Scientist: The target is C-type lectin mannose-binding isoform-like isoform X1 from Magallana angulata, possibly a single domain of it: MAKHVPVPKVCPKGWKSRKGSCYQVFSEKVNWFQAQMNCRKHDSTLVQIEDELENQWLKKQYPDIKMATWIDAVDLGKEGQWMWFSSGKTAAYLPWFSGEPNNHNSIEHCAVIFNNGNEKWNDTKCHYSFYFMCEKKNILVYNL

The starting minibinder is: MSRFIRELKEVRFVVDAFEIVIRAIRSGDYTAEEAKRLFYKYAAPRHLKYLIRAVDMYIELEGQ

Structure prediction before any mutation:
Amino acid sequence: MAKHVPVPKVCPKGWKSRKGSCYQVFSEKVNWFQAQMNCRKHDSTLVQIEDELENQWLKKQYPDIKMATWIDAVDLGKEGQWMWFSSGKTAAYLPWFSGEPNNHNSIEHCAVIFNNGNEKWNDTKCHYSFYFMCEKKNILVYNL
Amino acid sequence: MSRFIRELKEVRFVVDAFEIVIRAIRSGDYTAEEAKRLFYKYAAPRHLKYLIRAVDMYIELEGQ
Repeated sequence: MAKHVPVPKVCPKGWKSRKGSCYQVFSEKVNWFQAQMNCRKHDSTLVQIEDELENQWLKKQYPDIKMATWIDAVDLGKEGQWMWFSSGKTAAYLPWFSGEPNNHNSIEHCAVIFNNGNEKWNDTKCHYSFYFMCEKKNILVYNL
Repeated sequence: MSRFIRELKEVRFVVDAFEIVIRAIRSGDYTAEEAKRLFYKYAAPRHLKYLIRAVDMYIELEGQ
């Protein structure tokens, strides 16, 4: 009788909910690694944006993001091979800004998003300080 | 040490491995070299390359 039925998790206060995930932007400017660790303090990770519908939904939820904002995409393992750091999965949805990624010197290994017009992704130096977006995956969005 | 090794053996996701290694170093229980060596020894190979690079970069930036 030790059946442990997972309990649906409600998003933390202020976090936005979509398809079993919770999202929050933090206006603290930190490097990419500190951003990831800050998300871990919230039992979350930097956001994985897996398709255009998710990207557009996020833009609608955070119309005020004018600053570059860290996401979970990196090419730290092999230059040009972008992956979601947290899961280790190859990042297949990569809507780069025109001419991006353009790192020919192996120093821009982290990705940011904007929401200021034609929002696309940019690669940039992981030690720069930007806002960050966390995603807490609620894998158990179900009716009990 | 047995908790850290158990965590390394059981970890499924890179972010969890990253946090486990960073926590072990920051707690003072392991040097960065020891934690990376144990990660090499016990964790799945596909996590090895970029997690180690991320650990090195994090420690370097935290030292500033």

Colleague: All the structures and binding outcomes here are computed, not measured.

Scientist: Could you check whether mutating the binder's glutamate 19 to glutamine, tyrosine 50 to glutamine and glutamate 62 to lysine gives a stronger partner?

Colleague: No, a far weaker one is predicted. Gln19 loses the salt bridge to target Arg40. Tyr50, in helix 4, covers target Leu76, Gly77, Met83 and Phe85, whereas glutamine keeps only Phe85. Position 62 hardly participates. Lost charge pairing and lost packing could both contribute.

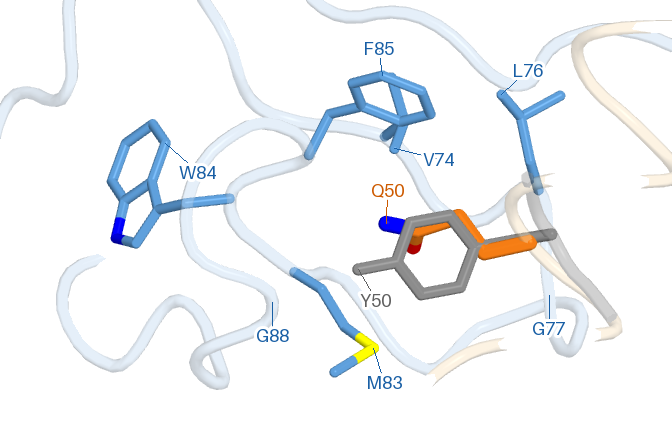
Tyrosine 50 to glutamine near target Leu76, Met83 and Phe85, with the old side chain gray, the new orange and the target's residues blue. Dashes in these pictures mark polar contacts in a single prediction; the text goes by what most predictions agree on, which may be fewer bonds.

Scientist: Should I expect phenylalanine 18 to aspartate, glutamate 19 to serine and leucine 61 to proline to change binding?

Colleague: Yes, much for the worse, with no reliable binding position predicted. Phe18, in helix 2, lies against target Met37 and Phe85, a greasy spot for a charge. Serine cannot form the salt bridge, and proline may disrupt helix 4 where Leu61 meets target Asn31, Phe33 and His127.

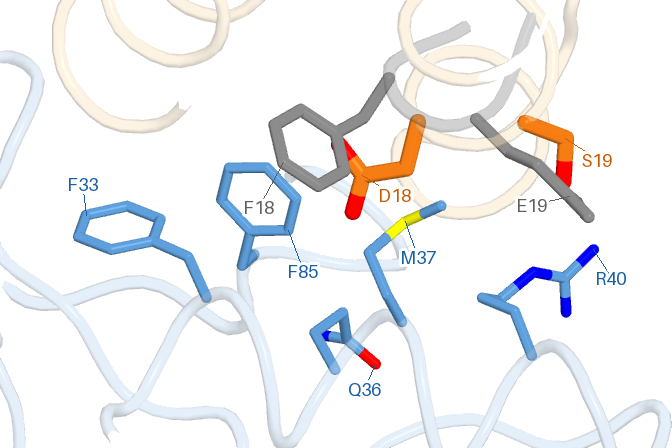
Phenylalanine 18 to aspartate and glutamate 19 to serine, laid onto the earlier pose near target Met37, Arg40 and Phe85.

Scientist: Summarise the consequence of glutamate 19 to aspartate, alanine 54 to lysine and tyrosine 58 to asparagine.

Colleague: Greatly reduced predicted binding, again without a dependable pose. Ala54 sits against target Phe33 and Phe85, probably leaving little room for lysine. Asparagine removes the ring touching target Phe33 and Met37, and aspartate shortens the reach toward target Arg40.

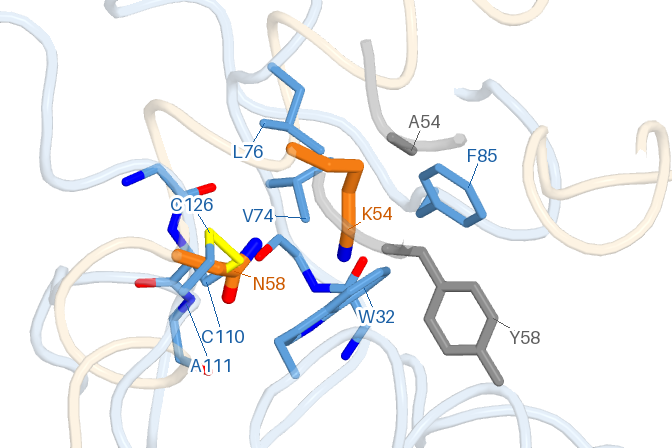
Alanine 54 to lysine and tyrosine 58 to asparagine, laid onto the earlier pose near target Leu76, Phe85 and His109.

Scientist: Does phenylalanine 13 to aspartate make a stronger partner?

Colleague: No, an equivalent one is predicted. This loop residue goes from grazing target Ser86 to forming a salt bridge with target Arg40. The binder's Val15 loses its backbone hydrogen bond to that serine, perhaps offsetting the gain.

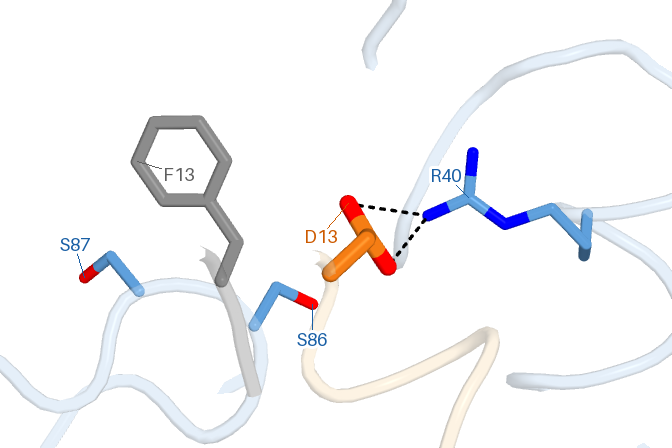
Phenylalanine 13 to aspartate near target Arg40 and Ser86.

Scientist: Will valine 15 to alanine leave binding intact?

Colleague: It is predicted to. Val15 contacts target Gln36, Arg40, Thr45 and Ser86, and alanine keeps only Ser86, while the binder's Tyr58 gains a hydrogen bond to target Gln34. Valine's bulk seems dispensable here.

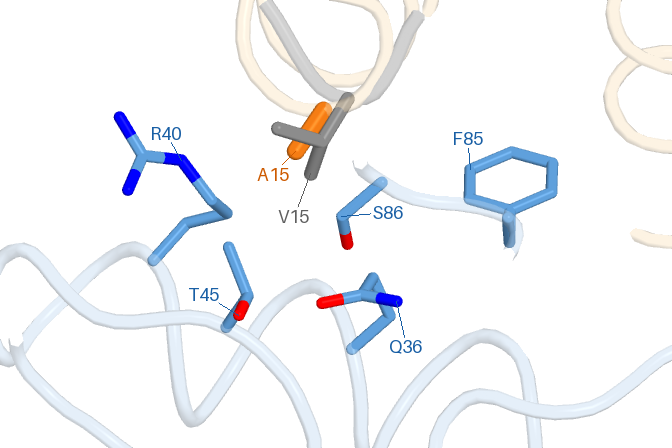
Valine 15 to alanine near target Gln36, Arg40 and Ser86.

Scientist: What follows from phenylalanine 13 to leucine, alanine 17 to leucine and aspartate 56 to glutamate?

Colleague: Essentially unaltered predicted binding. Leu13 only brushes target Arg40 and Val141, and positions 17 and 56 make no lasting contact before or after. We keep the starting design.

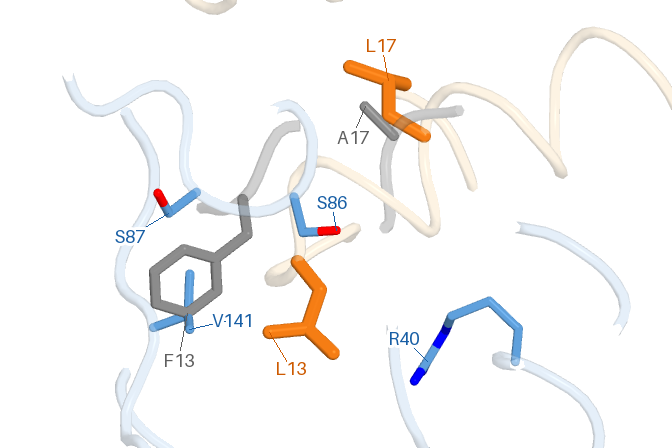
Phenylalanine 13 to leucine and alanine 17 to leucine near target Arg40, Ser86 and Val141.

Scientist: Could you check whether phenylalanine 18 to leucine makes a stronger partner?

Colleague: Yes, it is predicted to, and it becomes the current lead. Leucine keeps target Phe85 and trades Met37 for Phe33. The binder shifts, bringing its Val15 against target Phe85 and its Tyr50 against target Gly88. A smaller hydrophobic side chain may let the helices settle better.

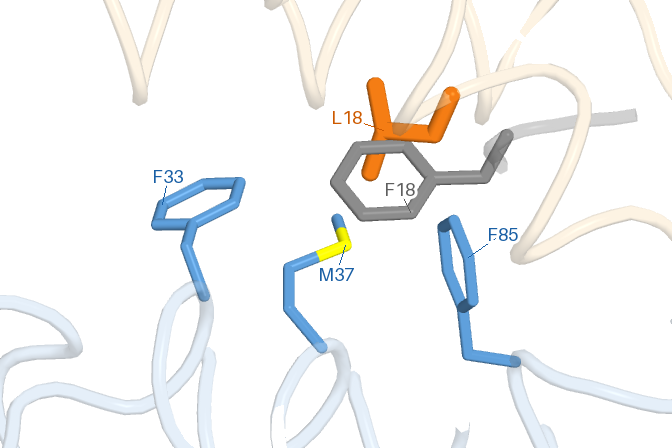
Phenylalanine 18 to leucine near target Phe33, Met37 and Phe85.

Scientist: Should I expect tyrosine 50 to arginine to change binding?

Colleague: Yes, the prediction is far worse, with no convincing pose. Tyrosine rests on target Leu76, Met83, Phe85 and Gly88. That largely nonpolar surface probably suits a flat ring better than a flexible, charged chain.

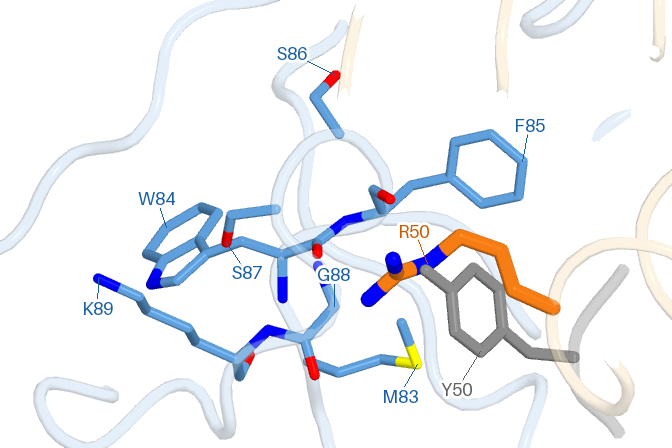
Tyrosine 50 to arginine, laid onto the earlier pose near target Met83, Phe85 and Gly88.

Scientist: Summarise the effect of tyrosine 58 to histidine.

Colleague: Sharply reduced predicted binding, and the candidate's placement becomes uncertain. Tyr58 leans on target Phe33, and a smaller, more polar ring may cover it poorly.

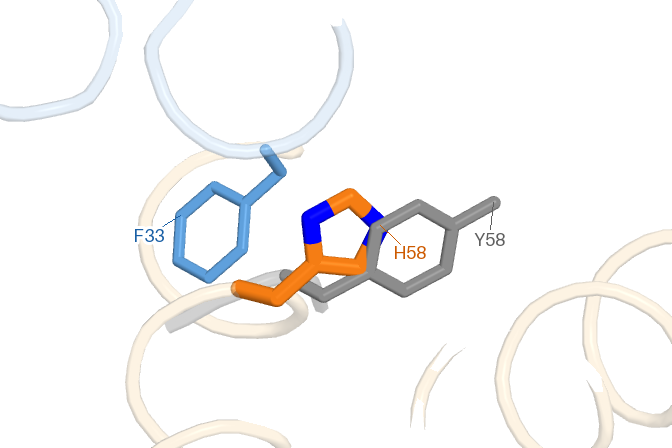
Tyrosine 58 to histidine beside target Phe33.

Scientist: Does methionine 57 to leucine beat the current lead?

Colleague: Yes, it is predicted to be stronger, so it joins Leu18 in the current lead. Leucine retains target Phe33, His109 and Cys126 but releases Leu76 as the pose shifts. The contacts don't explain the gain, though leucine has less flexibility to lose on binding.

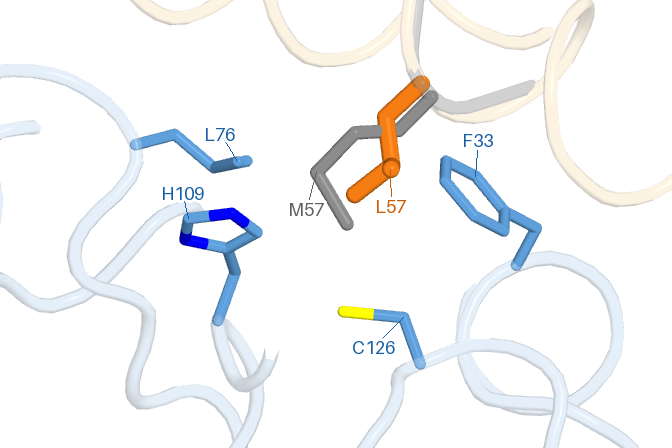
Methionine 57 to leucine near target Phe33, Leu76, His109 and Cys126.

Scientist: Will valine 14 to alanine, arginine 46 to asparagine and arginine 53 to tyrosine leave binding intact?

Colleague: No, it is expected to fall steeply. Ala14 loses packing and a backbone hydrogen bond with target Asn143. Tyr53 still touches target Leu76 but lacks arginine's hydrogen bond to its backbone, and position 46 stays out of contact. The binder moves, taking its Val15 and Ala54 off target Phe85, which may be the real cost.

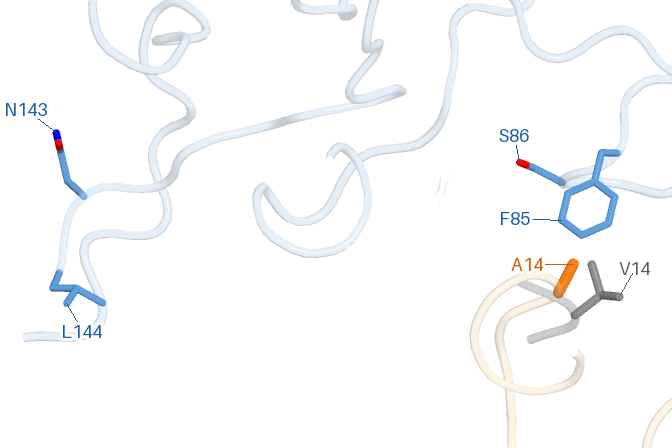
Valine 14 to alanine near target Phe85, Ser86 and Asn143.

Scientist: What is the consequence of tyrosine 58 to histidine, now that Leu57 is present?

Colleague: Greatly reduced predicted binding again. This time histidine does touch target Phe33, as tyrosine does, so the contacts alone don't explain it. Tyrosine's larger surface may matter.

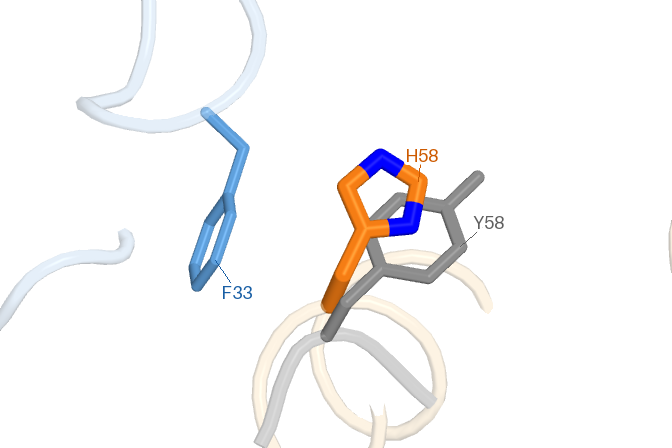
Tyrosine 58 to histidine next to target Phe33.

Scientist: Do phenylalanine 13 to aspartate, isoleucine 22 to lysine and leucine 51 to glutamate give a stronger partner?

Colleague: Yes, by prediction, and all three enter the current lead. Asp13 exchanges packing on target Arg40, Thr45, Ser86 and Leu140 for a salt bridge with Arg40. Ile22 only skims target Phe33, whereas lysine hydrogen-bonds to target Gln34 and lies along Met37. Position 51 gives up a faint contact with target Phe85. The binder shifts, bringing its Val15, Leu18 and Tyr58 onto target Met37. No single mutation earns the credit, and Asp13 alone is neutral in the starting design.

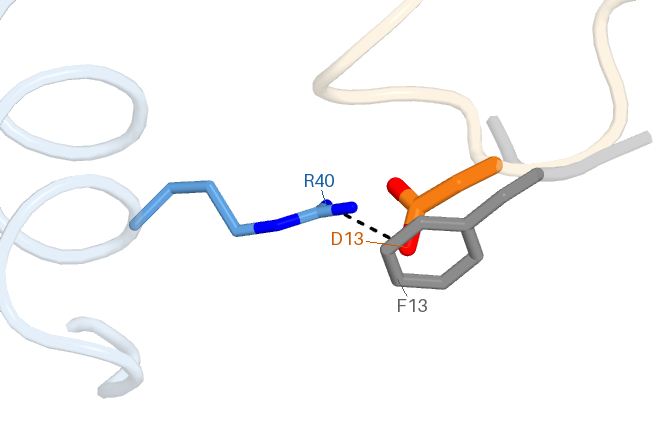
Phenylalanine 13 to aspartate beside target Arg40, with the old binder laid onto the new pose.

Scientist: Should I expect arginine 53 to leucine, leucine 57 to phenylalanine and leucine 61 to valine to change binding?

Colleague: Yes, the prediction is much worse. Position 53 moves from target Leu76 to Gly77, Phe57 adds target Leu76 and Cys126 to its Phe33 contact, and Val61 keeps target His127. These contacts offer no clear cause, and touching more evidently need not mean fitting better.

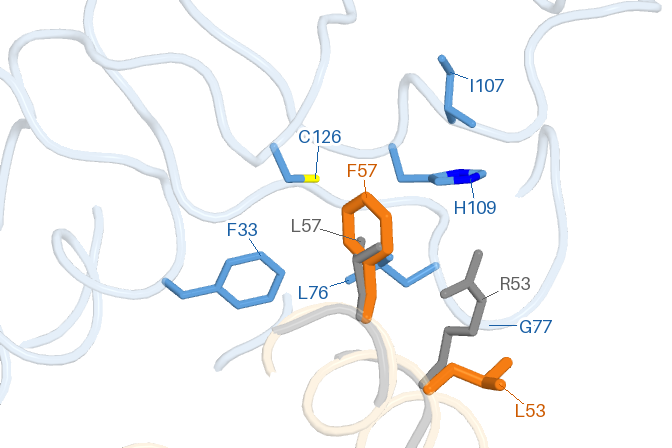
Leucine 57 to phenylalanine and arginine 53 to leucine near target Phe33, Leu76, Gly77 and Cys126.

Scientist: Summarise the effect of arginine 53 to lysine.

Colleague: Predicted binding is about the same, so arginine stays. Both touch target Leu76, suggesting that either long, positively charged side chain serves.

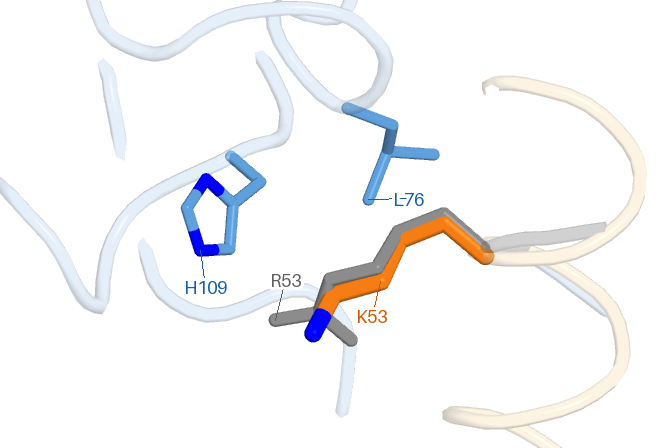
Arginine 53 to lysine near target Leu76 and His109.

Scientist: Do arginine 53 to alanine, alanine 54 to glutamate and leucine 61 to serine make a stronger partner?

Colleague: No, a far weaker one is predicted, with no trustworthy pose. The shortened side chains probably cannot cover target Leu76 and His127, while Glu54 puts a charge where alanine meets target Phe85.

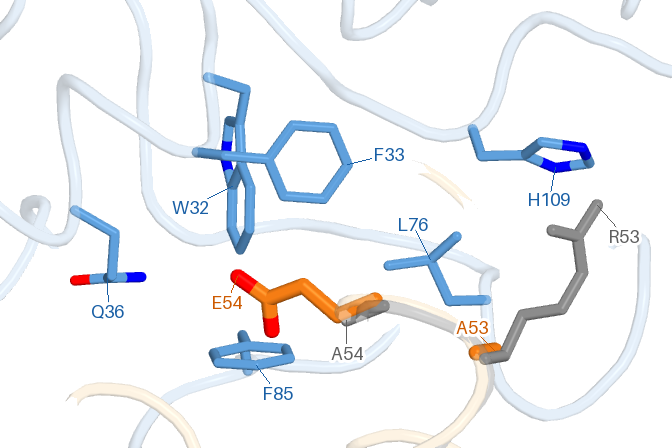
Alanine 54 to glutamate and arginine 53 to alanine, laid onto the earlier pose near target Phe33, Leu76 and Phe85.

Scientist: Which candidate is best overall?

Colleague: The one carrying Asp13, Leu18, Lys22, Glu51 and Leu57, which has a confidently modelled interface and is predicted to bind far better than the start: MSRFIRELKEVRDVVDALEIVKRAIRSGDYTAEEAKRLFYKYAAPRHLKYEIRAVDLYIELEGQ

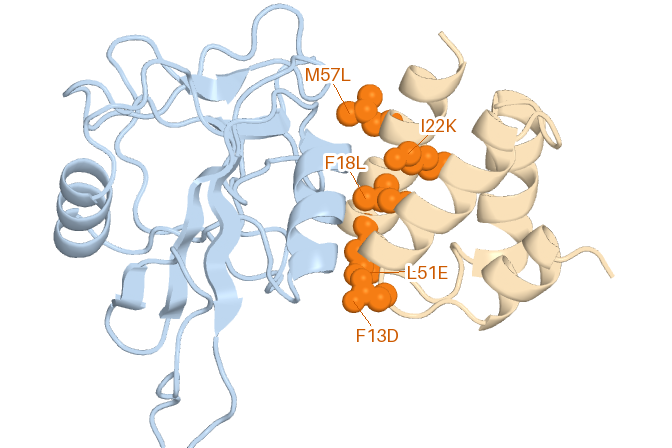
The final complex, with the target pale blue, the binder pale orange and the side chains that differ from the start as orange spheres.

Scientist: What does this target want from a binder?

Colleague: The predictions favor hydrophobic coverage of target Phe33, Met37, Leu76 and Phe85 by helices 2 and 4. On the binder, the clearest preferences are leucine at 18 and 57 and tyrosine at 50 and 58. Val14, a small Ala54 and Leu61 complete the packing, though they change only alongside other mutations. Position 53 accepts arginine or lysine, and 15 tolerates alanine in the starting design.

At the rim, the best candidate pairs Asp13 and Asp16 with target Arg40, and Lys22 with target Gln34. The predictions argue against arginine at 50 and histidine at 58 and, less directly, against charges at 18 or 54 and proline at 61.